# Designing a minibinder for a DUF4157 domain-containing protein

The target is a DUF4157 domain-containing protein from Acidimicrobiia.

Target sequence: MSTLPRRRRLTDDERESFTHINPLLMDRVRLIRTNLLPPAAHGMTLGPWVLLRGDRIGQERTELIAHELVHVQQFVTMGSRRFVATYVAEYLRNLFKMRSHRAAYLAISLEEEARRLASEWRAAERHKAHETG

Starting binder sequence: SKISSLFSKYLRMKSRITRLLVEEIEEILEEEDEEDAEELLEDLEGGVGVAPSPPFDDDDDGGGDDEDIIMMLYFLAWFAAVADAVAAVVRRRA

Every structure and every effect on binding described here comes from computation, not from experiment.

## Step 1

Q: Binder P55, in a loop, rests against target A40 and H42. What does P55->D do?

A: Predicted binding is improved, and the substitution is kept. D55 hydrogen-bonds to target H42, forms a salt bridge with R56 and pairs its backbone with that of A40. Aspartate probably helps by supplying both a negative charge and the backbone NH that proline lacks.

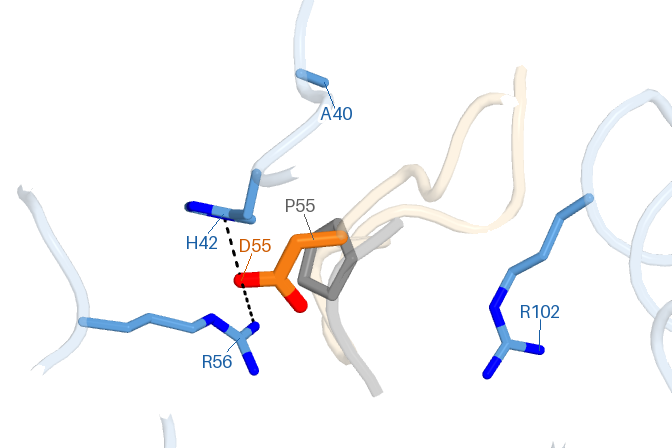
P55->D beside target A40, H42 and R56, with the old side chain gray, the new one orange and target residues blue. Dashes in these pictures mark polar contacts in a single prediction; the discussion ignores those that don't recur across predictions.

## Step 2

Q: Binder E32, in a loop, forms a salt bridge with target R7, while strand residue S53 bonds to the target's H42 and G43 backbone and to E68. How does E32->D + S53->D fare?

A: Predicted binding is unchanged, and neither is kept. D32 loses steady contact. D53 gains hydrogen bonds to target H67, H71 and Y105, but nearby E68 and E111 share its charge and may cancel the benefit.

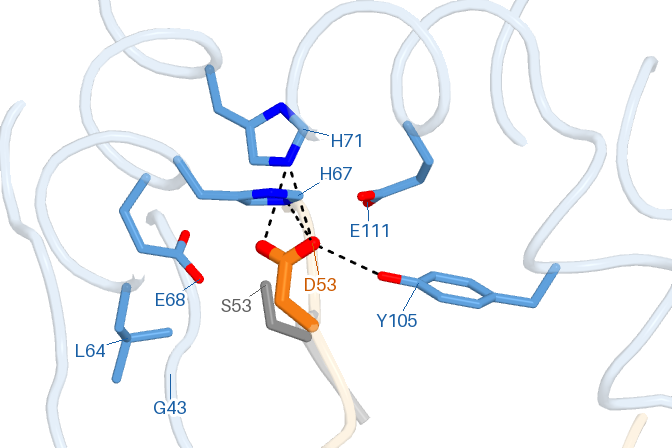
S53->D among target H67, E68, H71, Y105 and E111.

## Step 3

Q: In the third helix, binder D68 touches target S100 and hydrogen-bonds to the H101 backbone. What follows from D68->N?

A: It is predicted to be harmless but is not adopted. N68 preserves those contacts and also reaches target L95 and the R99 backbone, suggesting that hydrogen bonding here needs no charge.

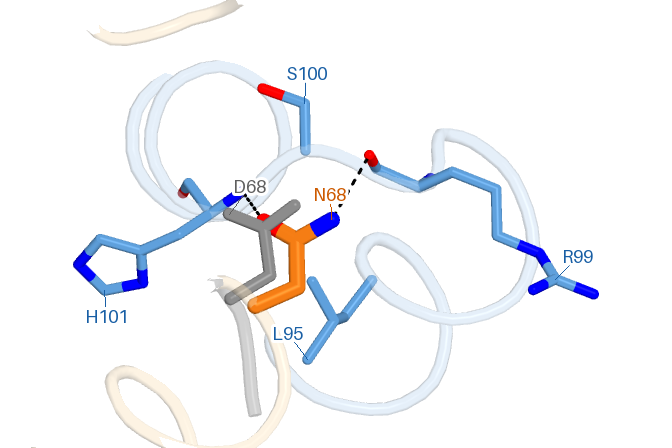
D68->N near target L95, R99, S100 and H101.

## Step 4

Q: Binder E27, in the first helix, pairs with target R6, and F75, in the third, nestles among target Y87, Y91, H101 and Y105. What about E27->A + F75->Y?

A: The pair is predicted to be harmful and is dropped. A27 cannot form the salt bridge, and Y75 loses target Y87 and Y105, perhaps because its hydroxyl fits this aromatic pocket poorly. Either loss could be responsible.

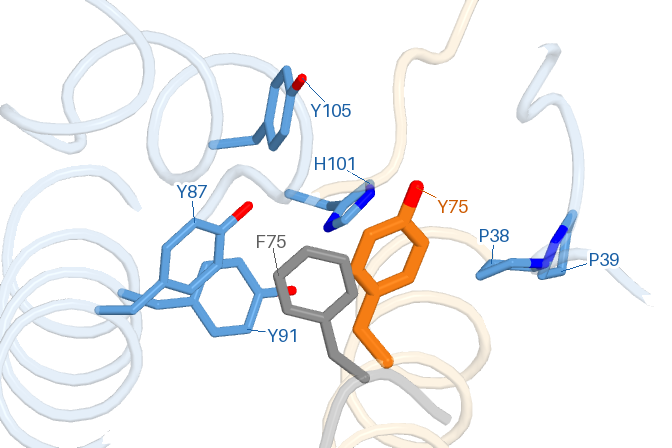
F75->Y with target Y87, Y91, H101 and Y105.

## Step 5

Q: Binder L40, in the second helix, lies against target R30 and W49, and M72, in the third, against target Y91 and L95. What does L40->E + M72->S bring?

A: Predicted binding is improved, so both are carried forward. E40 forms salt bridges with target R7 and R30 and hydrogen-bonds to W49, while S72 hydrogen-bonds to target Y91. Polar side chains may make better use of these neighbors, though neither substitution can be credited alone.

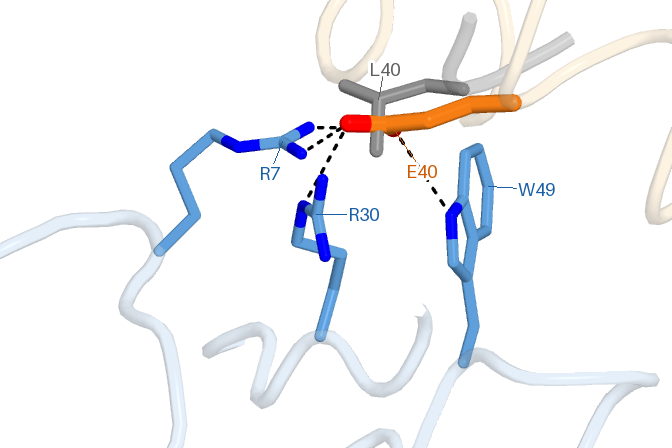
L40->E beside target R7, R30 and W49.

## Step 6

Q: Binder L20, in the first helix, touches target L36, and V82, in the third, touches target L46. Does L20->Q + V82->I matter?

A: Predicted binding is unchanged, and the best design so far stays. Q20 still meets target L36, and the larger I82 also reaches M44. The packing apparently accommodates both.

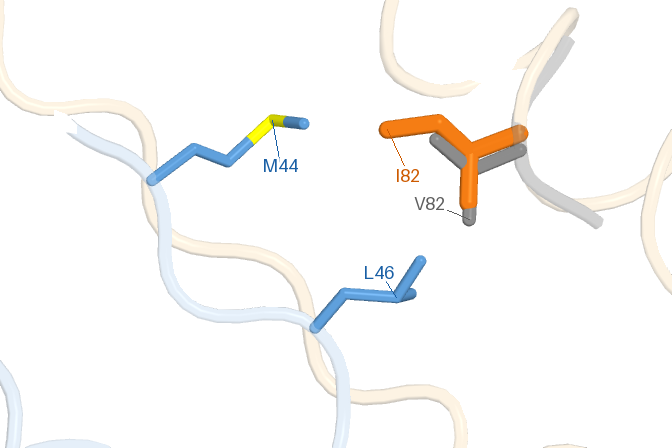
V82->I next to target M44 and L46.

## Step 7

Q: Binder L44, in the second helix, contacts target L46 and W49. Strand residue P52 contacts target P38 and M44, and its backbone bonds to Y105. What comes of L44->F + P52->I?

A: Together they are predicted to be helpful, and both are kept. F44 leans on target W49, while I52 retains proline's contacts and adds a backbone hydrogen bond to target Y87. Aromatic packing and isoleucine's preference for strands may each contribute.

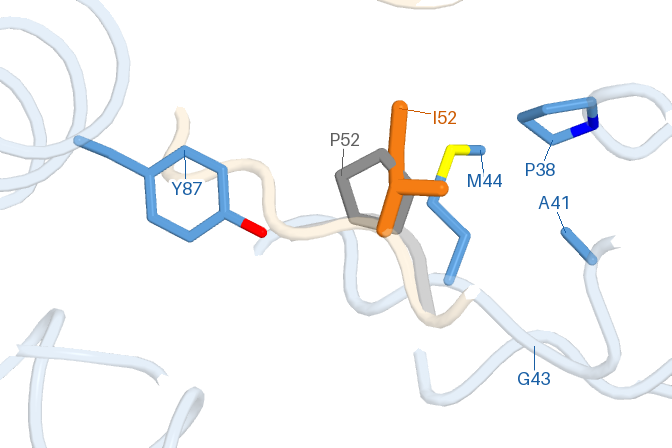
P52->I with target P38, M44 and Y87.

## Step 8

Q: Binder G46, in the second helix, only grazes target R81. What is the effect of G46->Q?

A: This substitution is predicted to be harmless and is left out. Q46 hardly reaches target R81 either, so the position probably lies outside the working interface.

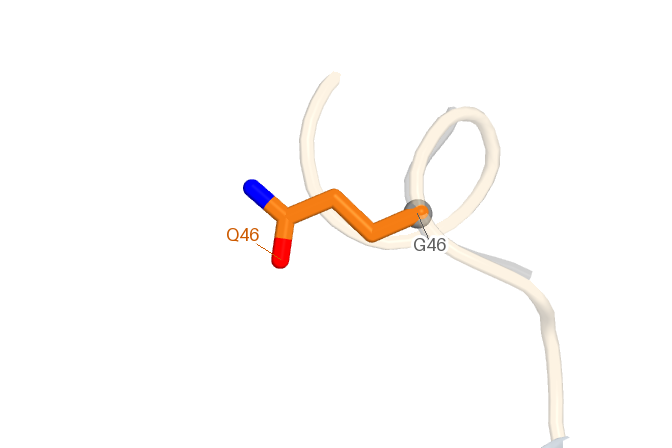
G46->Q, with no target residue near enough to be drawn.

## Step 9

Q: Binder E24, in the first helix, pairs with target R6, hydrogen-bonds to T34 and touches L36. M71, in the third, rests on target H101. How does E24->Q + M71->Y compare?

A: Predicted binding is unchanged, so neither is retained. Q24 gives up the salt bridge but keeps target T34 and L36, and Y71 adds contact with target A40. The salt bridge may be worth little, or the added packing may offset its loss.

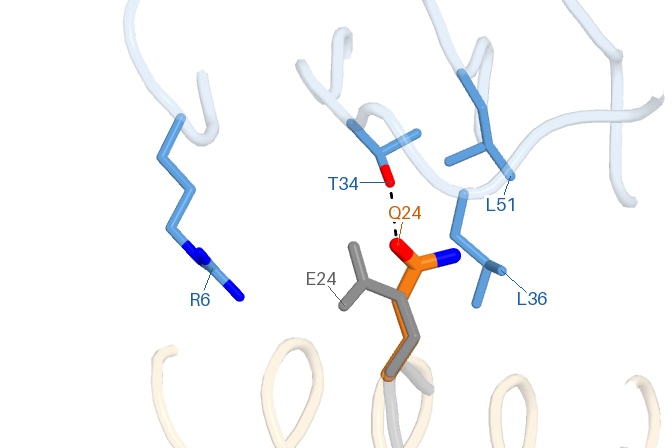
E24->Q near target R6, T34 and L36.

## Step 10

Q: Binder I28, in the first helix, sits against target I32 and W49. What happens with I28->F?

A: It is predicted to be harmless and is not taken up. F28 meets the same residues, so the ring seems to fit without adding anything useful.

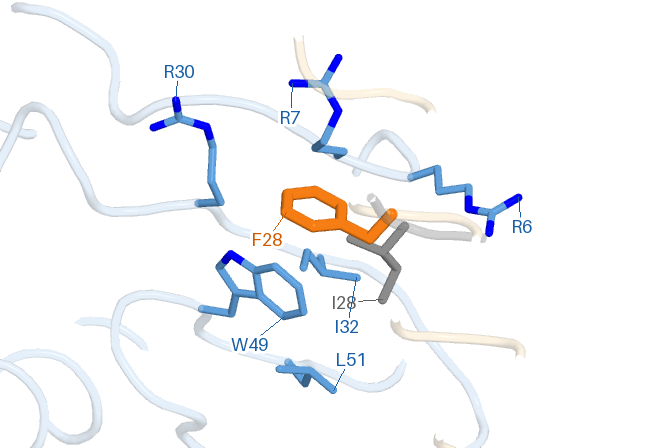
I28->F against target I32 and W49.

## Step 11

Q: Binder L20 touches target L36, and W78, in the third helix, spans target L36, L37, P38 and M44. What does L20->Y + W78->R do?

A: Predicted binding is reduced, and both are discarded. Y20 scarcely reaches target L36. R78 hydrogen-bonds to the target's P39 backbone but keeps only P38 of tryptophan's partners. Putting a charge on this hydrophobic patch is the likelier cause, though it is not tested alone.

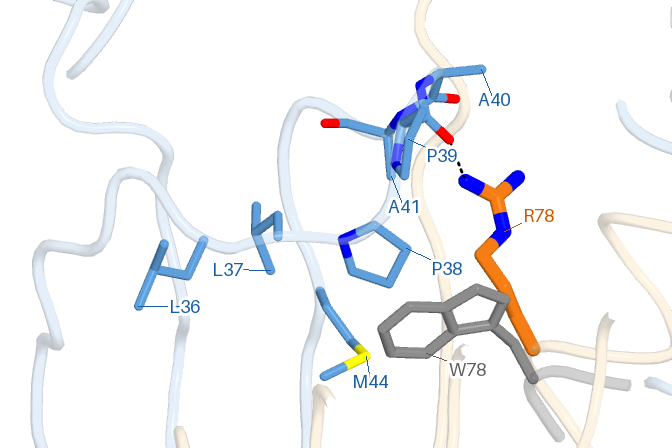
W78->R with target L36, L37, P38, P39 and M44.

## Step 12

Q: Binder I28 contacts target I32 and W49. How does I28->V fare?

A: Predicted binding is unchanged, and isoleucine stays. V28 keeps both partners. Taken with step 10, this suggests that hydrophobic side chains of quite different sizes serve equally well here.

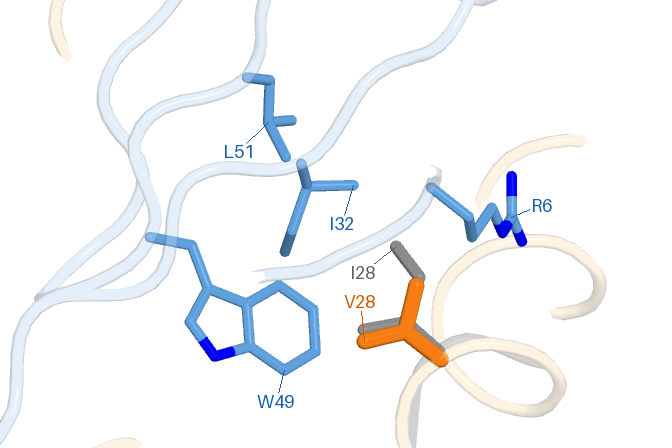
I28->V against target I32 and W49.

## Step 13

Q: Binder E40 pairs with target R30 and both touches and hydrogen-bonds to W49, while loop residue D61 has no lasting contact. What follows from E40->R + D61->S?

A: The pair is predicted to be harmless but is not kept. R40 lies along target P48 and W49, close to the like charge of R28, and S61 makes no steady contact. Position 40 apparently need not be acidic, perhaps because packing compensates for the lost bonds.

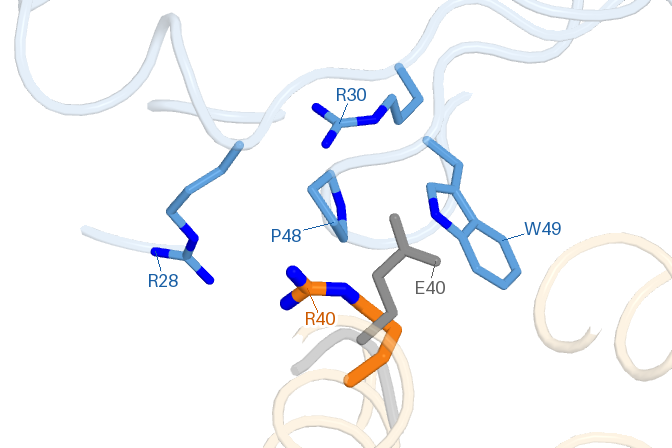
E40->R among target R28, R30, P48 and W49.

## Step 14

Q: Binder V48, in a loop, touches target L46. I52 contacts target P38 and M44, with backbone bonds to Y87 and Y105. What about V48->Q + I52->L?

A: Predicted binding is reduced, and the pair is set aside. Both new residues keep the same partners, so the contacts do not explain the result. Losing β-branched side chains in and near the strand is one possible cause.

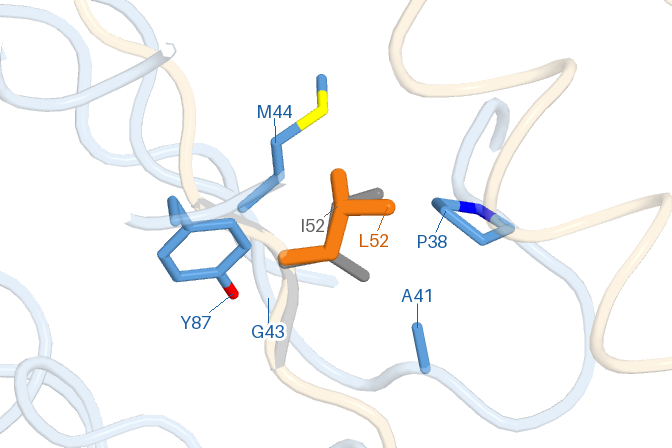
I52->L with target P38, M44 and Y87.

## Step 15

Q: Binder E32 pairs with target R7, and D55 hydrogen-bonds to target H42 and the A40 backbone. What does E32->D + D55->P produce?

A: The combination is predicted to be harmful and is dropped. D32 keeps its salt bridge this time, whereas P55 only rests on target A40, A41 and H42. The lost hydrogen bonds at position 55 are the probable cause, consistent with step 1.

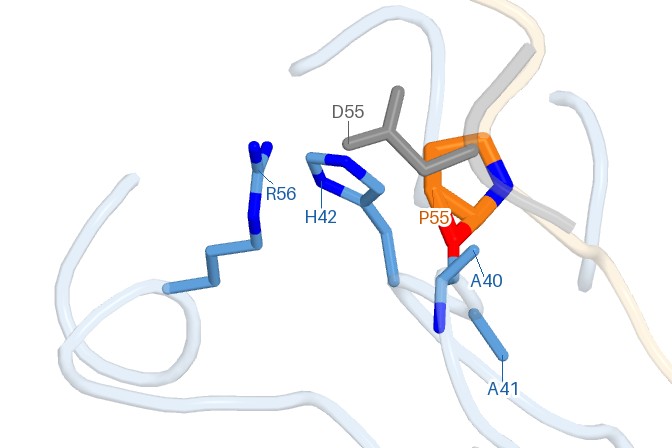
D55->P beside target A40, A41 and H42.

## Step 16

Q: Binder E24 contacts target R6, T34 and L36, and strand residue P54 lies on target Y105. What comes of E24->F + P54->L?

A: Predicted binding is improved, and both join the best design so far. F24 trades its polar bonds for packing across target I32, T34, L36 and L51, a largely hydrophobic surface that plausibly suits a ring. L54 adds contact with target A41 and a backbone hydrogen bond to Y105. This step cannot separate their contributions.

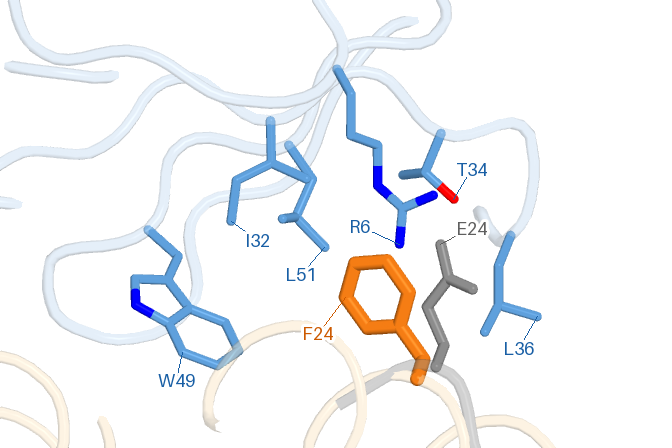
E24->F over target I32, T34, L36 and L51.

## Step 17

Q: Binder L6, in the first helix, has no steady target contact, while E32 forms salt bridges with target R7 and R30. Does L6->D + E32->L make a difference?

A: Predicted binding is unchanged, and neither is adopted. D6 stays clear of the target, and L32 merely touches target R7. Binder E40 now pairs with that arginine, so neighboring acids may stand in for one another.

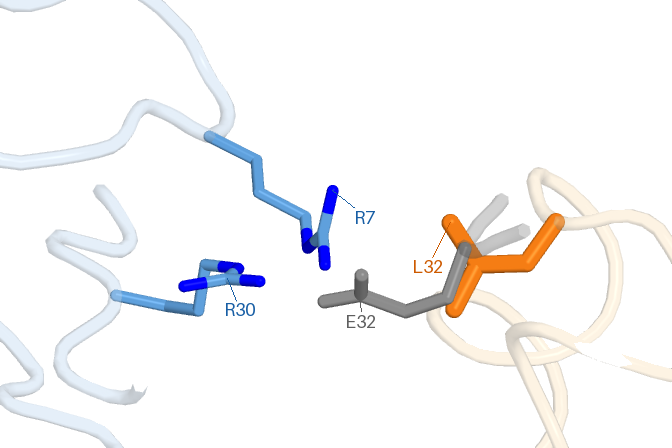
E32->L near target R7 and R30.

## Step 18

Q: Binder L21, in the first helix, touches target L36. Strand residue A51 pairs its backbone with target T45 and sits against H71, F83 and Y87. What is the effect of L21->D + A51->Y?

A: Predicted binding is greatly reduced, and both are discarded. The variant cannot be placed reliably on the target, so its contacts are unknown. Tyrosine may overfill alanine's niche, aspartate may be unwelcome beside target L36, or both.

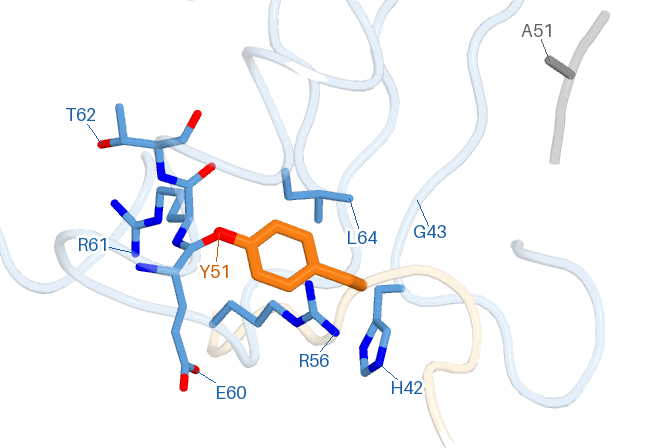
A51->Y overlaid on the earlier design's pose, with target H42, G43, R56 and L64 among the residues drawn.

## Step 19

Q: Binder F24 covers target I32, T34, L36 and L51. What does F24->N do?

A: It is predicted to be harmful, so phenylalanine stays. The smaller, polar N24 reaches only target L36. Made alone, this substitution supports the inference that the ring's broad packing contributes to the predicted gain in step 16.

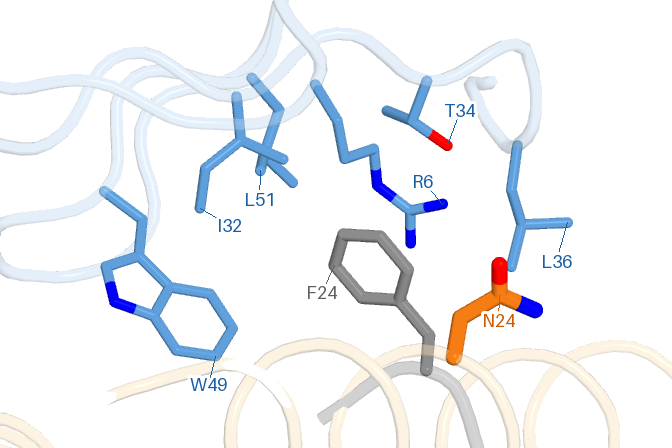
F24->N with target I32, T34, L36 and L51.

## What the predictions favor

The best design overall comes from step 16 and carries E24->F + L40->E + L44->F + P52->I + P54->L + P55->D + M72->S. Its predicted binding is greatly improved over the start, and its interface is modelled with confidence.

Final binder sequence: SKISSLFSKYLRMKSRITRLLVEFIEEILEEEDEEDAEEELEDFEGGVGVAISLDFDDDDDGGGDDEDIIMSLYFLAWFAAVADAVAAVVRRRA

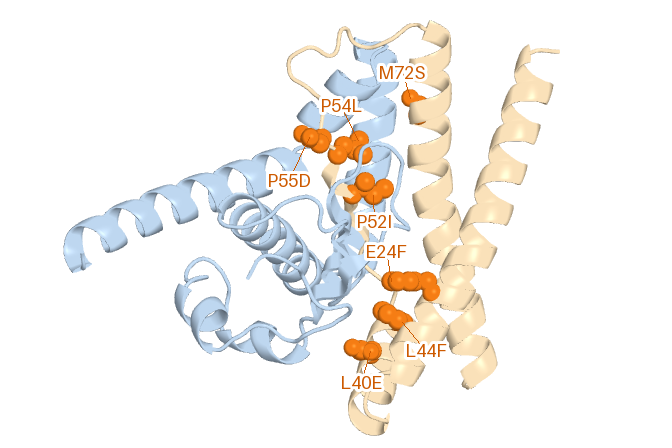
The final complex, with the target pale blue, the binder pale orange and side chains that differ from the start as orange spheres.

The predictions favor a binder strand whose backbone bonds along target A40 to T45. Binder A51, I52, S53, L54 and D55 carry this segment, with no prolines left in it. Aspartate at 55 has the clearest support, while a small residue at 51 and isoleucine at 52 are suggested only by paired substitutions.

Hydrophobic packing flanks the strand. Binder F24 covers the patch around target I32 and L36, F44 meets target W49, and position 28 accepts valine, isoleucine or phenylalanine. In the third helix, F75 sits in the target's aromatic pocket, W78 covers target L36 to P38 and M44, and S72 hydrogen-bonds to target Y91. Acidic binder residues face target R6, R7, R9, R28 and R30, although those at 32 and 40 appear individually replaceable.

The predictions argue against proline at binder position 55 and a small polar residue at 24. Less certainly, since each is tested with a partner, they disfavor alanine at 27, glutamine at 48, leucine at 52, tyrosine at 20 or 75 and arginine at 78. The combination most worth avoiding is a charge at 21 with a bulky side chain at 51.